User: The target is a KANL3/Tex30 alpha/beta hydrolase-like domain-containing protein from Mycobacteriales, possibly a single domain of it. Where does this nanobody sit on it?

Target: MRYNLPYRRRRPTGPPSGSAATDRAGIVEAITVCRDLAPGPLIAGGHSYGGRQTSMVVAAGEAPVDVLTLFSYPLHPPGKPERLRTEHLPDITVPTVFTHGTSDPFGTPDELRTAAALIGGTTAVVEIASARHDLRSKTLNVPALAVDAALQLLGRE

Starting nanobody: QWQLVESGGGLVQAGGSLRLSCTASGFTGGIYLMGWYRQTAGNEREWVAFIFDDGGTYYADSVKGRFTISRDNAKNTVYLQMNSLKPEDTAVYYCAAKALGLTGYLILLLYWGQGTPVTVSS

Structure prediction before any mutation:
Amino acid sequence: MRYNLPYRRRRPTGPPSGSAATDRAGIVEAITVCRDLAPGPLIAGGHSYGGRQTSMVVAAGEAPVDVLTLFSYPLHPPGKPERLRTEHLPDITVPTVFTHGTSDPFGTPDELRTAAALIGGTTAVVEIASARHDLRSKTLNVPALAVDAALQLLGRE
Amino acid sequence: QWQLVESGGGLVQAGGSLRLSCTASGFTGGIYLMGWYRQTAGNEREWVAFIFDDGGTYYADSVKGRFTISRDNAKNTVYLQMNSLKPEDTAVYYCAAKALGLTGYLILLLYWGQGTPVTVSS
Repeated sequence: MRYNLPYRRRRPTGPPSGSAATDRAGIVEAITVCRDLAPGPLIAGGHSYGGRQTSMVVAAGEAPVDVLTLFSYPLHPPGKPERLRTEHLPDITVPTVFTHGTSDPFGTPDELRTAAALIGGTTAVVEIASARHDLRSKTLNVPALAVDAALQLLGRE
Repeated sequence: QWQLVESGGGLVQAGGSLRLSCTASGFTGGIYLMGWYRQTAGNEREWVAFIFDDGGTYYADSVKGRFTISRDNAKNTVYLQMNSLKPEDTAVYYCAAKALGLTGYLILLLYWGQGTPVTVSS
């Protein structure tokens, strides 16, 4: 299941919404609901910020998933490769899929492979040639490649 | 026919030291990372220390400053020097390796040794 971030209401007019902790609480709730509703393996994750928040939930042991799937994981801010977002990765023990564009400014292929090695479970890195952060491709079925990788990792566990 | 061969566990008094070793052989893909996990009865394995093929190291907060991971490149062997040991370091220590699988995209497979028991008495 793919998780969307909670609605933000702190822009100029509304009551507060979304902090990272609030976003993670919403992710925990969504995973719990999905687990209750569907038998079988649960694949959870997200794109960019949402994927990263899901990975932190999983690393903290706050919601069980069977495979973590991360699209365009925002490894570091563009132009700041020393500001790595990897501290929680060794605590992730479930199979994890990274799907990543080779032209993504949030991390190079080599940087992402190093980060993936920190995961405490079997990992797959699906590189999408010439794709940037949005993972658009003219020739590849990106969602199908990511699902195939997740299923391969499930079959190895 | 890969192997991860561990040694160096045993019984030691609190405050003492042990050195674990793990030798990797028979891997057809490149090894990106080697390191150590540990496990107490009834709990999941927790990571302890990692070393990358380029020498970069990572440590869990509970062992920083007391444990040192190092690598002998010629022997494809990693060592865990464990100093200032505490009773809470008592566990089975598992060598682990992350190495390439043979697929159409990069898969890093996690391989385990058989484990070496470490007991720290007070």

Reply: It covers the target helix around Ala117, the following loop and the strand around Val125. The binder's CDR3 pairs with that strand through backbone hydrogen bonds, while CDR2 aromatics rest on the helix. Every structure and binding effect here is predicted, and none is measured. Numbering is sequential along each chain rather than by an antibody scheme.

User: Is binding increased, decreased or unchanged by Lys98→Glu + Tyr105→Leu?

Reply: Greatly decreased, in the prediction. In the starting CDR3, Lys98 hydrogen-bonds to the target backbone at Ala116, Ala117, Ile119 and Gly121, and Tyr105 lies against target Val126 and Ala149. The variant has no reliable placement. Glutamate cannot donate those bonds, though either substitution could be responsible. The start remains the working design.

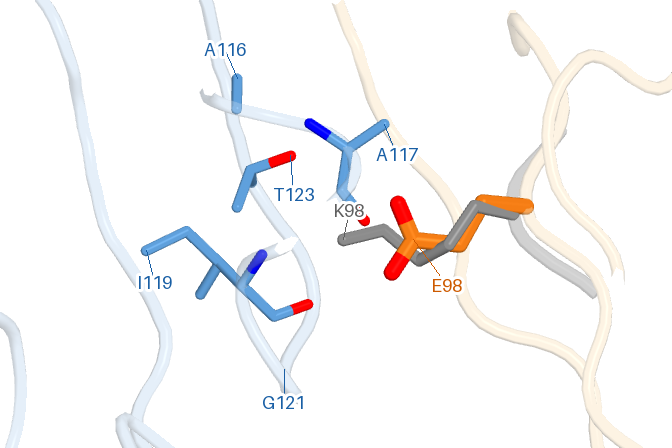
Lys98→Glu laid onto the earlier pose, with the old side chain gray, the new orange, and target Ala116, Ala117, Ile119, Gly121 and Thr123 blue. Each close-up shows one of several predicted models, with close polar atoms joined by dashes; the discussion ignores those that don't recur across predictions.

User: Does the Leu110→Thr variant lose affinity?

Reply: Yes, predicted affinity falls, so leucine stays. This CDR3 residue covers target Gly120 and Gly121, and with threonine the binding mode becomes uncertain. Glycines leave their backbone exposed, and a short, branched side chain may cover it poorly.

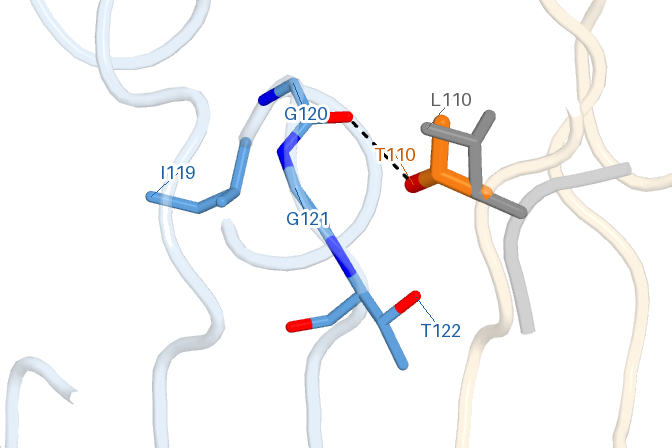
Leu110→Thr beside target Ile119, Gly120, Gly121 and Thr122.

User: What does Gly30→Arg + Leu108→Phe do to affinity?

Reply: It raises predicted affinity, and both enter the working design. In CDR3, Phe108 keeps leucine's packing against target Ala116 and Ala117 and its backbone bond to Thr123, adding packing against Arg113 and Thr123. Binder Lys98 also gains a hydrogen bond to target Thr123. Position 30, in CDR1, makes no lasting contact either way, so the ring is the likelier contributor, although its effect is not isolated.

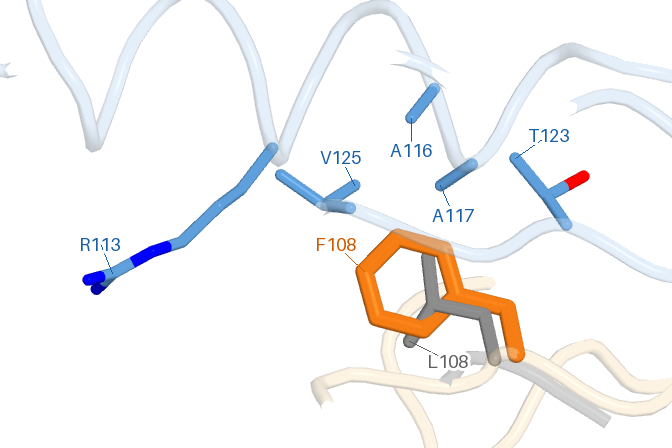
Leu108→Phe with target Arg113, Ala116, Ala117, Thr123 and Val125.

User: How would you classify the effect of Phe108→Glu on binding?

Reply: As a large predicted decrease, so Phe108 stays. The ring's packing between the target helix and strand gives way to no dependable arrangement, probably because burying a charge against alanines is costly.

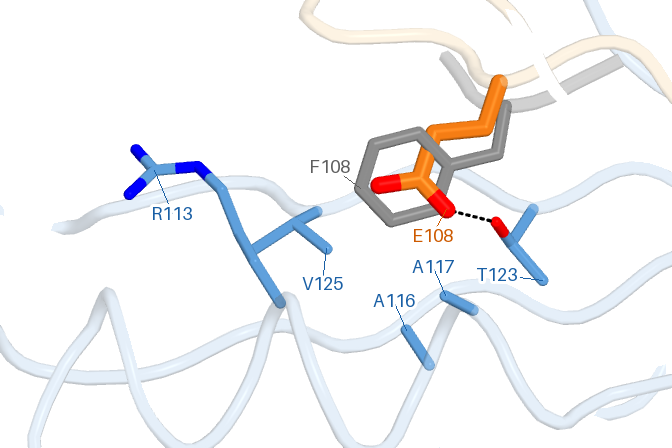
Phe108→Glu with target Arg113, Ala116, Ala117, Thr123 and Val125.

User: Is affinity lost with Leu109→Ile?

Reply: No, it is predicted to be roughly preserved. Both isomers touch target Arg156 from CDR3, and neighbouring binder Leu110 gains a backbone hydrogen bond to target Thr122 without evident benefit. The working design keeps Leu109.

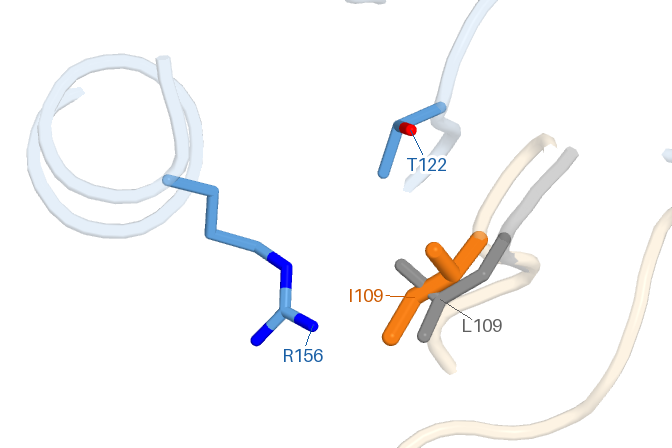
Leu109→Ile beside target Thr122 and Arg156.

User: What happens to affinity with Gly29→Tyr + Gly101→Lys?

Reply: It is predicted to rise, and both are carried forward. Neither glycine has a persistent target contact, nor does the new Tyr29 in CDR1, while Lys101 in CDR3 sits near the like charge of target Arg156. Binder Tyr32 gains packing against target Ala117, but hydrogen bonds disappear from binder Lys98 to target Ala116 and Thr123, and from binder Tyr105 to target Asp148. These contacts do not explain the gain.

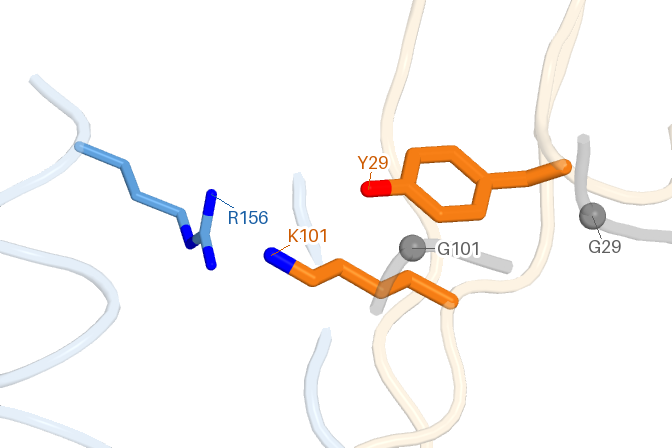
Gly29→Tyr + Gly101→Lys, with target Arg156.

User: Classify the effect of Tyr105→Phe + Leu110→Asn on binding.

Reply: Sharply decreased in the model, and neither is kept. Binder Tyr105 lies against target Val126, Asp148, Ala149 and Gln152 and hydrogen-bonds to the backbone of Leu145, while binder Leu110 covers the glycine loop. The variant cannot be placed with confidence. Losing the hydroxyl and putting a short polar residue over the loop may both matter.

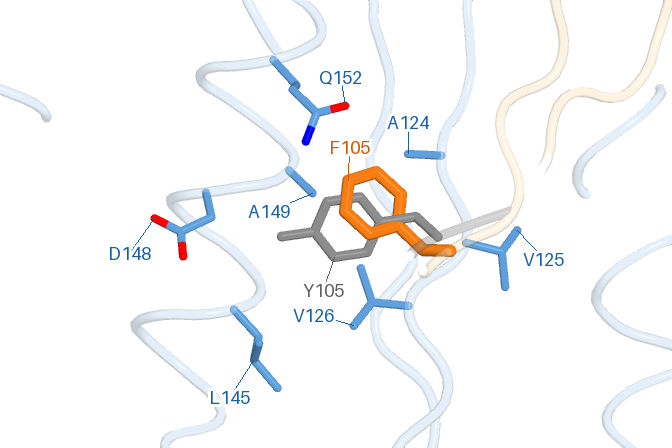
Tyr105→Phe with target residues including Val126, Leu145, Asp148, Ala149 and Gln152.

User: Does Tyr105→Arg + Leu110→Tyr cost affinity?

Reply: Yes, computed affinity drops, and the working design stands. Arg105 touches target Ala149 and hydrogen-bonds to Gln152, but lacks tyrosine's contacts with Val126, Leu145 and Asp148. Tyr110 still covers the glycines. Elsewhere, some hydrogen bonds form, but binder Trp47 loses its bond to target Asp91 and binder Phe108 leaves target Arg113. Reduced packing may account for the decline.

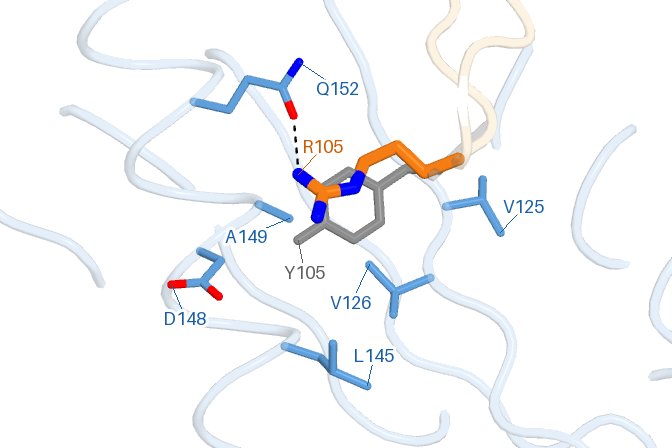
Tyr105→Arg with target Val125, Val126, Leu145, Asp148, Ala149 and Gln152.

User: What does Phe108→Trp do to affinity?

Reply: It leaves predicted affinity about the same, so Phe108 stays. Tryptophan retains the packing against target Ala116 and Ala117 and the backbone bond to Thr123, and hydrogen-bonds to the backbone of Arg113. Other contacts shift, with binder Trp47 and Tyr105 losing bonds to target Asp91 and Leu145, respectively. A larger ring seems to fit without advantage.

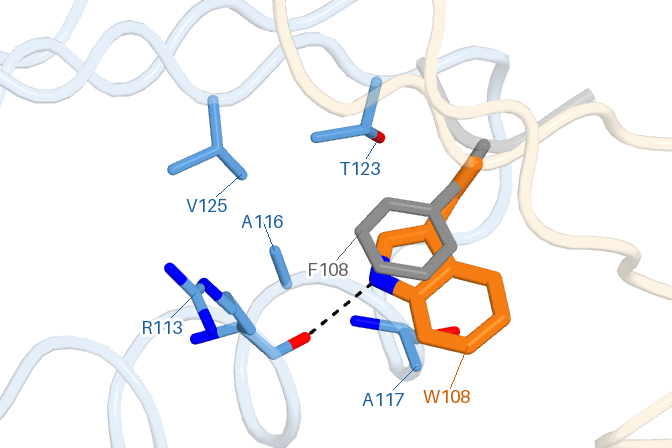
Phe108→Trp with target Arg113, Ala116, Ala117, Thr123 and Val125.

User: Is binding increased, decreased or unchanged by Lys98→Val?

Reply: Predicted binding is greatly decreased, so Lys98 stays. Lysine touches target Ala117 and donates hydrogen bonds to the backbone of Ala117, Ile119 and Gly121, whereas valine yields no convincing complex. Carbonyls exposed at a helix end suit a positive amine, which plausibly explains why a short, nonpolar replacement fares poorly.

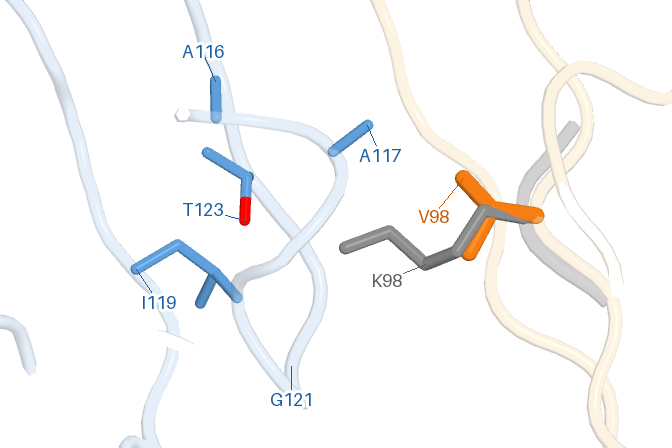
Lys98→Val laid onto the earlier pose, with target Ala116, Ala117, Ile119, Gly121 and Thr123.

User: Does the Tyr58→Arg + Phe108→Asn variant lose affinity?

Reply: Yes, a large loss is predicted, and neither is adopted. Tyr58 in CDR2 rests on target Leu118, and binder Phe108 lies between helix and strand. With both rings replaced, the placement is unreliable. Polar residues probably suit these hydrophobic surfaces poorly, though their separate effects are unknown.

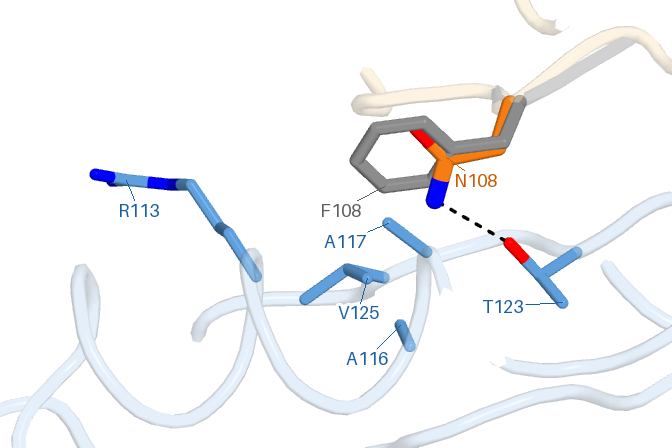
Phe108→Asn with target Arg113, Ala116, Ala117, Thr123 and Val125.

User: How does Gly104→Gln affect affinity?

Reply: It raises modelled affinity and joins the working design. Glycine makes no stable contact at this CDR3 position, whereas glutamine hydrogen-bonds to target Asp148. Binder Tyr105 also bonds to that aspartate and binder Ile107 meets target Ala124, although binder Phe108 loses its packing against target Thr123. Supplying donors to the carboxylate likely drives the gain.

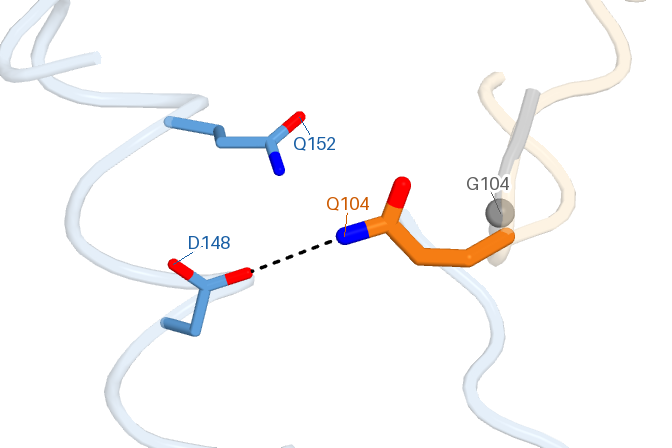
Gly104→Gln beside target Asp148 and Gln152.

User: How would you classify Tyr105→Met + Phe108→Asp?

Reply: As a large decrease in predicted binding, so both aromatics stay. Tyr105 bonds to target Leu145 and Asp148, and Phe108 packs against target Arg113, Ala116, Ala117 and Val125. The variant has no trustworthy pose. Methionine lacks the hydroxyl, and aspartate probably meets the same difficulty as glutamate at 108.

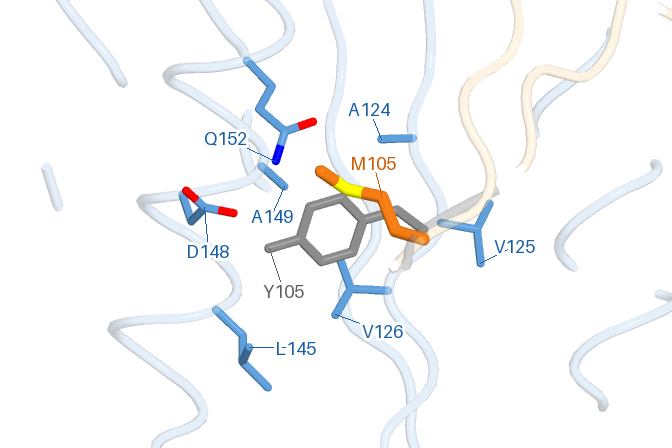
Tyr105→Met with target residues including Val126, Leu145, Asp148, Ala149 and Gln152.

User: Is affinity lost with Phe108→Leu + Leu110→Gln?

Reply: No, it is expected to stay about level, and the working design is unchanged. Leu108 keeps the alanine contacts and strand pairing but gives up target Arg113 and Val125. Gln110 still covers the glycines and adds a backbone hydrogen bond to target Thr122. Both substitutions may be tolerated, or one may offset the other.

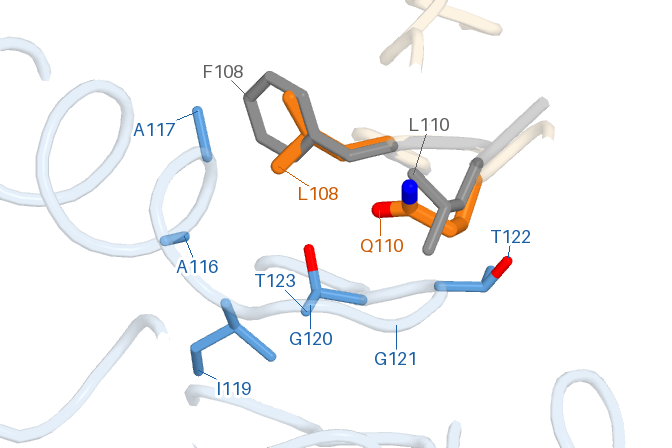
Phe108→Leu + Leu110→Gln with target residues including Ala116, Ala117, Gly120, Gly121 and Thr122.

User: What does Phe108→Leu + Leu110→Gly do to affinity?

Reply: It reduces predicted affinity and is set aside. Leu108 makes the same contacts as in the previous variant, and Gly110 also bonds to target Thr122, but it no longer covers target Gly120 and Gly121. Since the two variants differ only at 110, a side chain over that loop appears to matter.

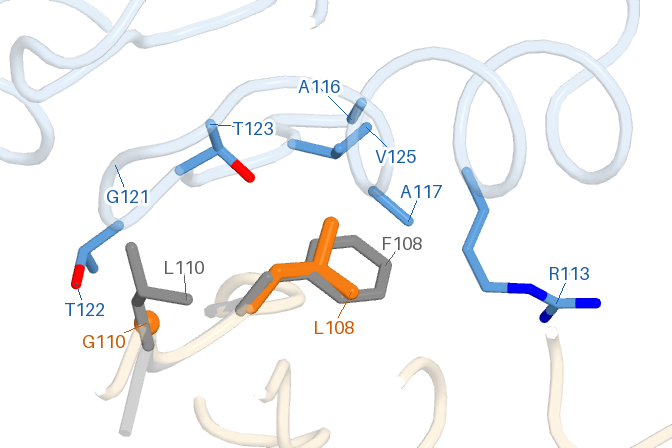
Phe108→Leu + Leu110→Gly with target residues including Ala116, Ala117, Gly121, Thr122 and Thr123.

User: Classify the effect of Tyr58→Glu + Leu110→Phe on binding.

Reply: Decreased, by prediction, so neither is kept. Glu58 only grazes target Leu118, where tyrosine packs, and binder Phe52 loses contact with target Ala117. Phe110 still covers the glycines and gains a backbone bond to target Thr122. Poorer coverage of the helix may outweigh this and new framework contacts, but neither substitution is isolated.

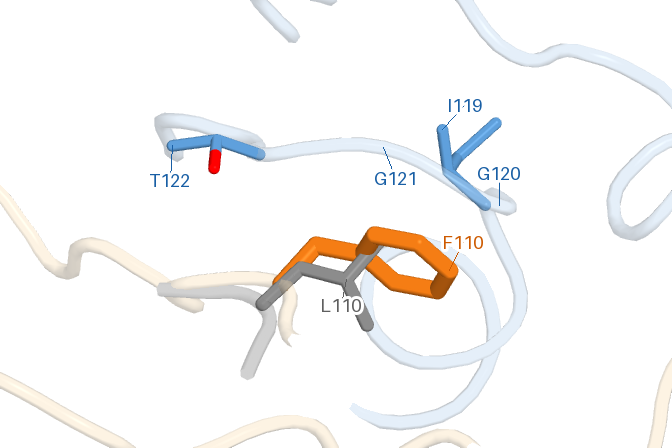
Leu110→Phe beside target Ile119, Gly120, Gly121 and Thr122.

User: Does the Tyr105→Gly + Phe108→Leu variant lose affinity?

Reply: Yes, a loss is predicted, and the working design stands. Gly105 merely brushes target Val125, giving up tyrosine's packing and hydrogen bonds, while Leu108 again loses target Arg113 and Val125. Leucine is tolerated alongside Gln110, which points tentatively to the missing tyrosine.

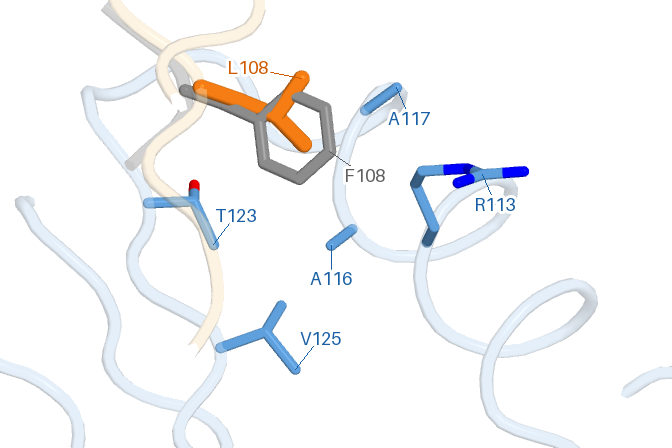
Phe108→Leu with target Arg113, Ala116, Ala117, Thr123 and Val125.

User: Which design ranks best overall?

Reply: The one carrying Gly29→Tyr + Gly30→Arg + Gly101→Lys + Gly104→Gln + Leu108→Phe. It has a confidently modelled interface and is predicted to bind far better than the start.

Its sequence: QWQLVESGGGLVQAGGSLRLSCTASGFTYRIYLMGWYRQTAGNEREWVAFIFDDGGTYYADSVKGRFTISRDNAKNTVYLQMNSLKPEDTAVYYCAAKALKLTQYLIFLLYWGQGTPVTVSS

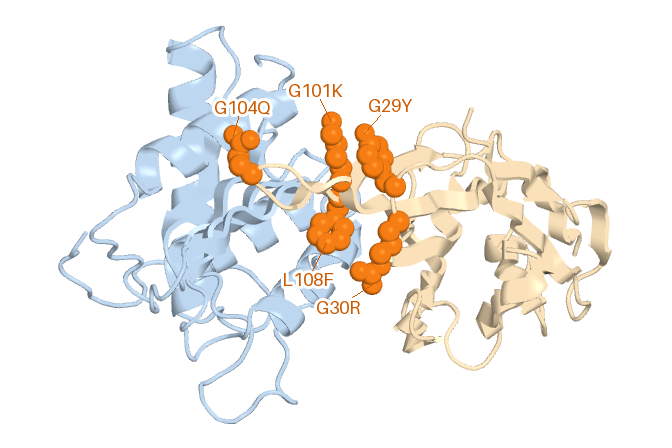
The final complex, with the target pale blue, the binder pale orange and side chains that differ from the start as orange spheres.

User: What does this target want from a binder?

Reply: The predictions favor a CDR3 whose Leu106 and Phe108 pair with the target backbone at Val125 and Thr123. Around that pairing, they favor lysine at binder position 98 for the carbonyls at the helix end, glutamine at 104 for target Asp148, and tyrosine at 105 for packing and hydrogen bonding, though 105 is only ever changed alongside another position.

Binder position 108 suits a hydrophobic side chain, with phenylalanine and tryptophan about equal. Position 110 needs enough reach to cover the glycine loop, as leucine has, or glutamine when paired with Leu108. Binder Trp47, Phe50, Phe52 and Tyr58 supply an aromatic surface around target Pro90 and Leu118. The contributions of binder Tyr29, Arg30 and Lys101 remain unexplained.

The predictions disfavor removing the amine at 98, placing an acid at 108 or shortening 110, and, less certainly, giving up either tyrosine at 58 or 105.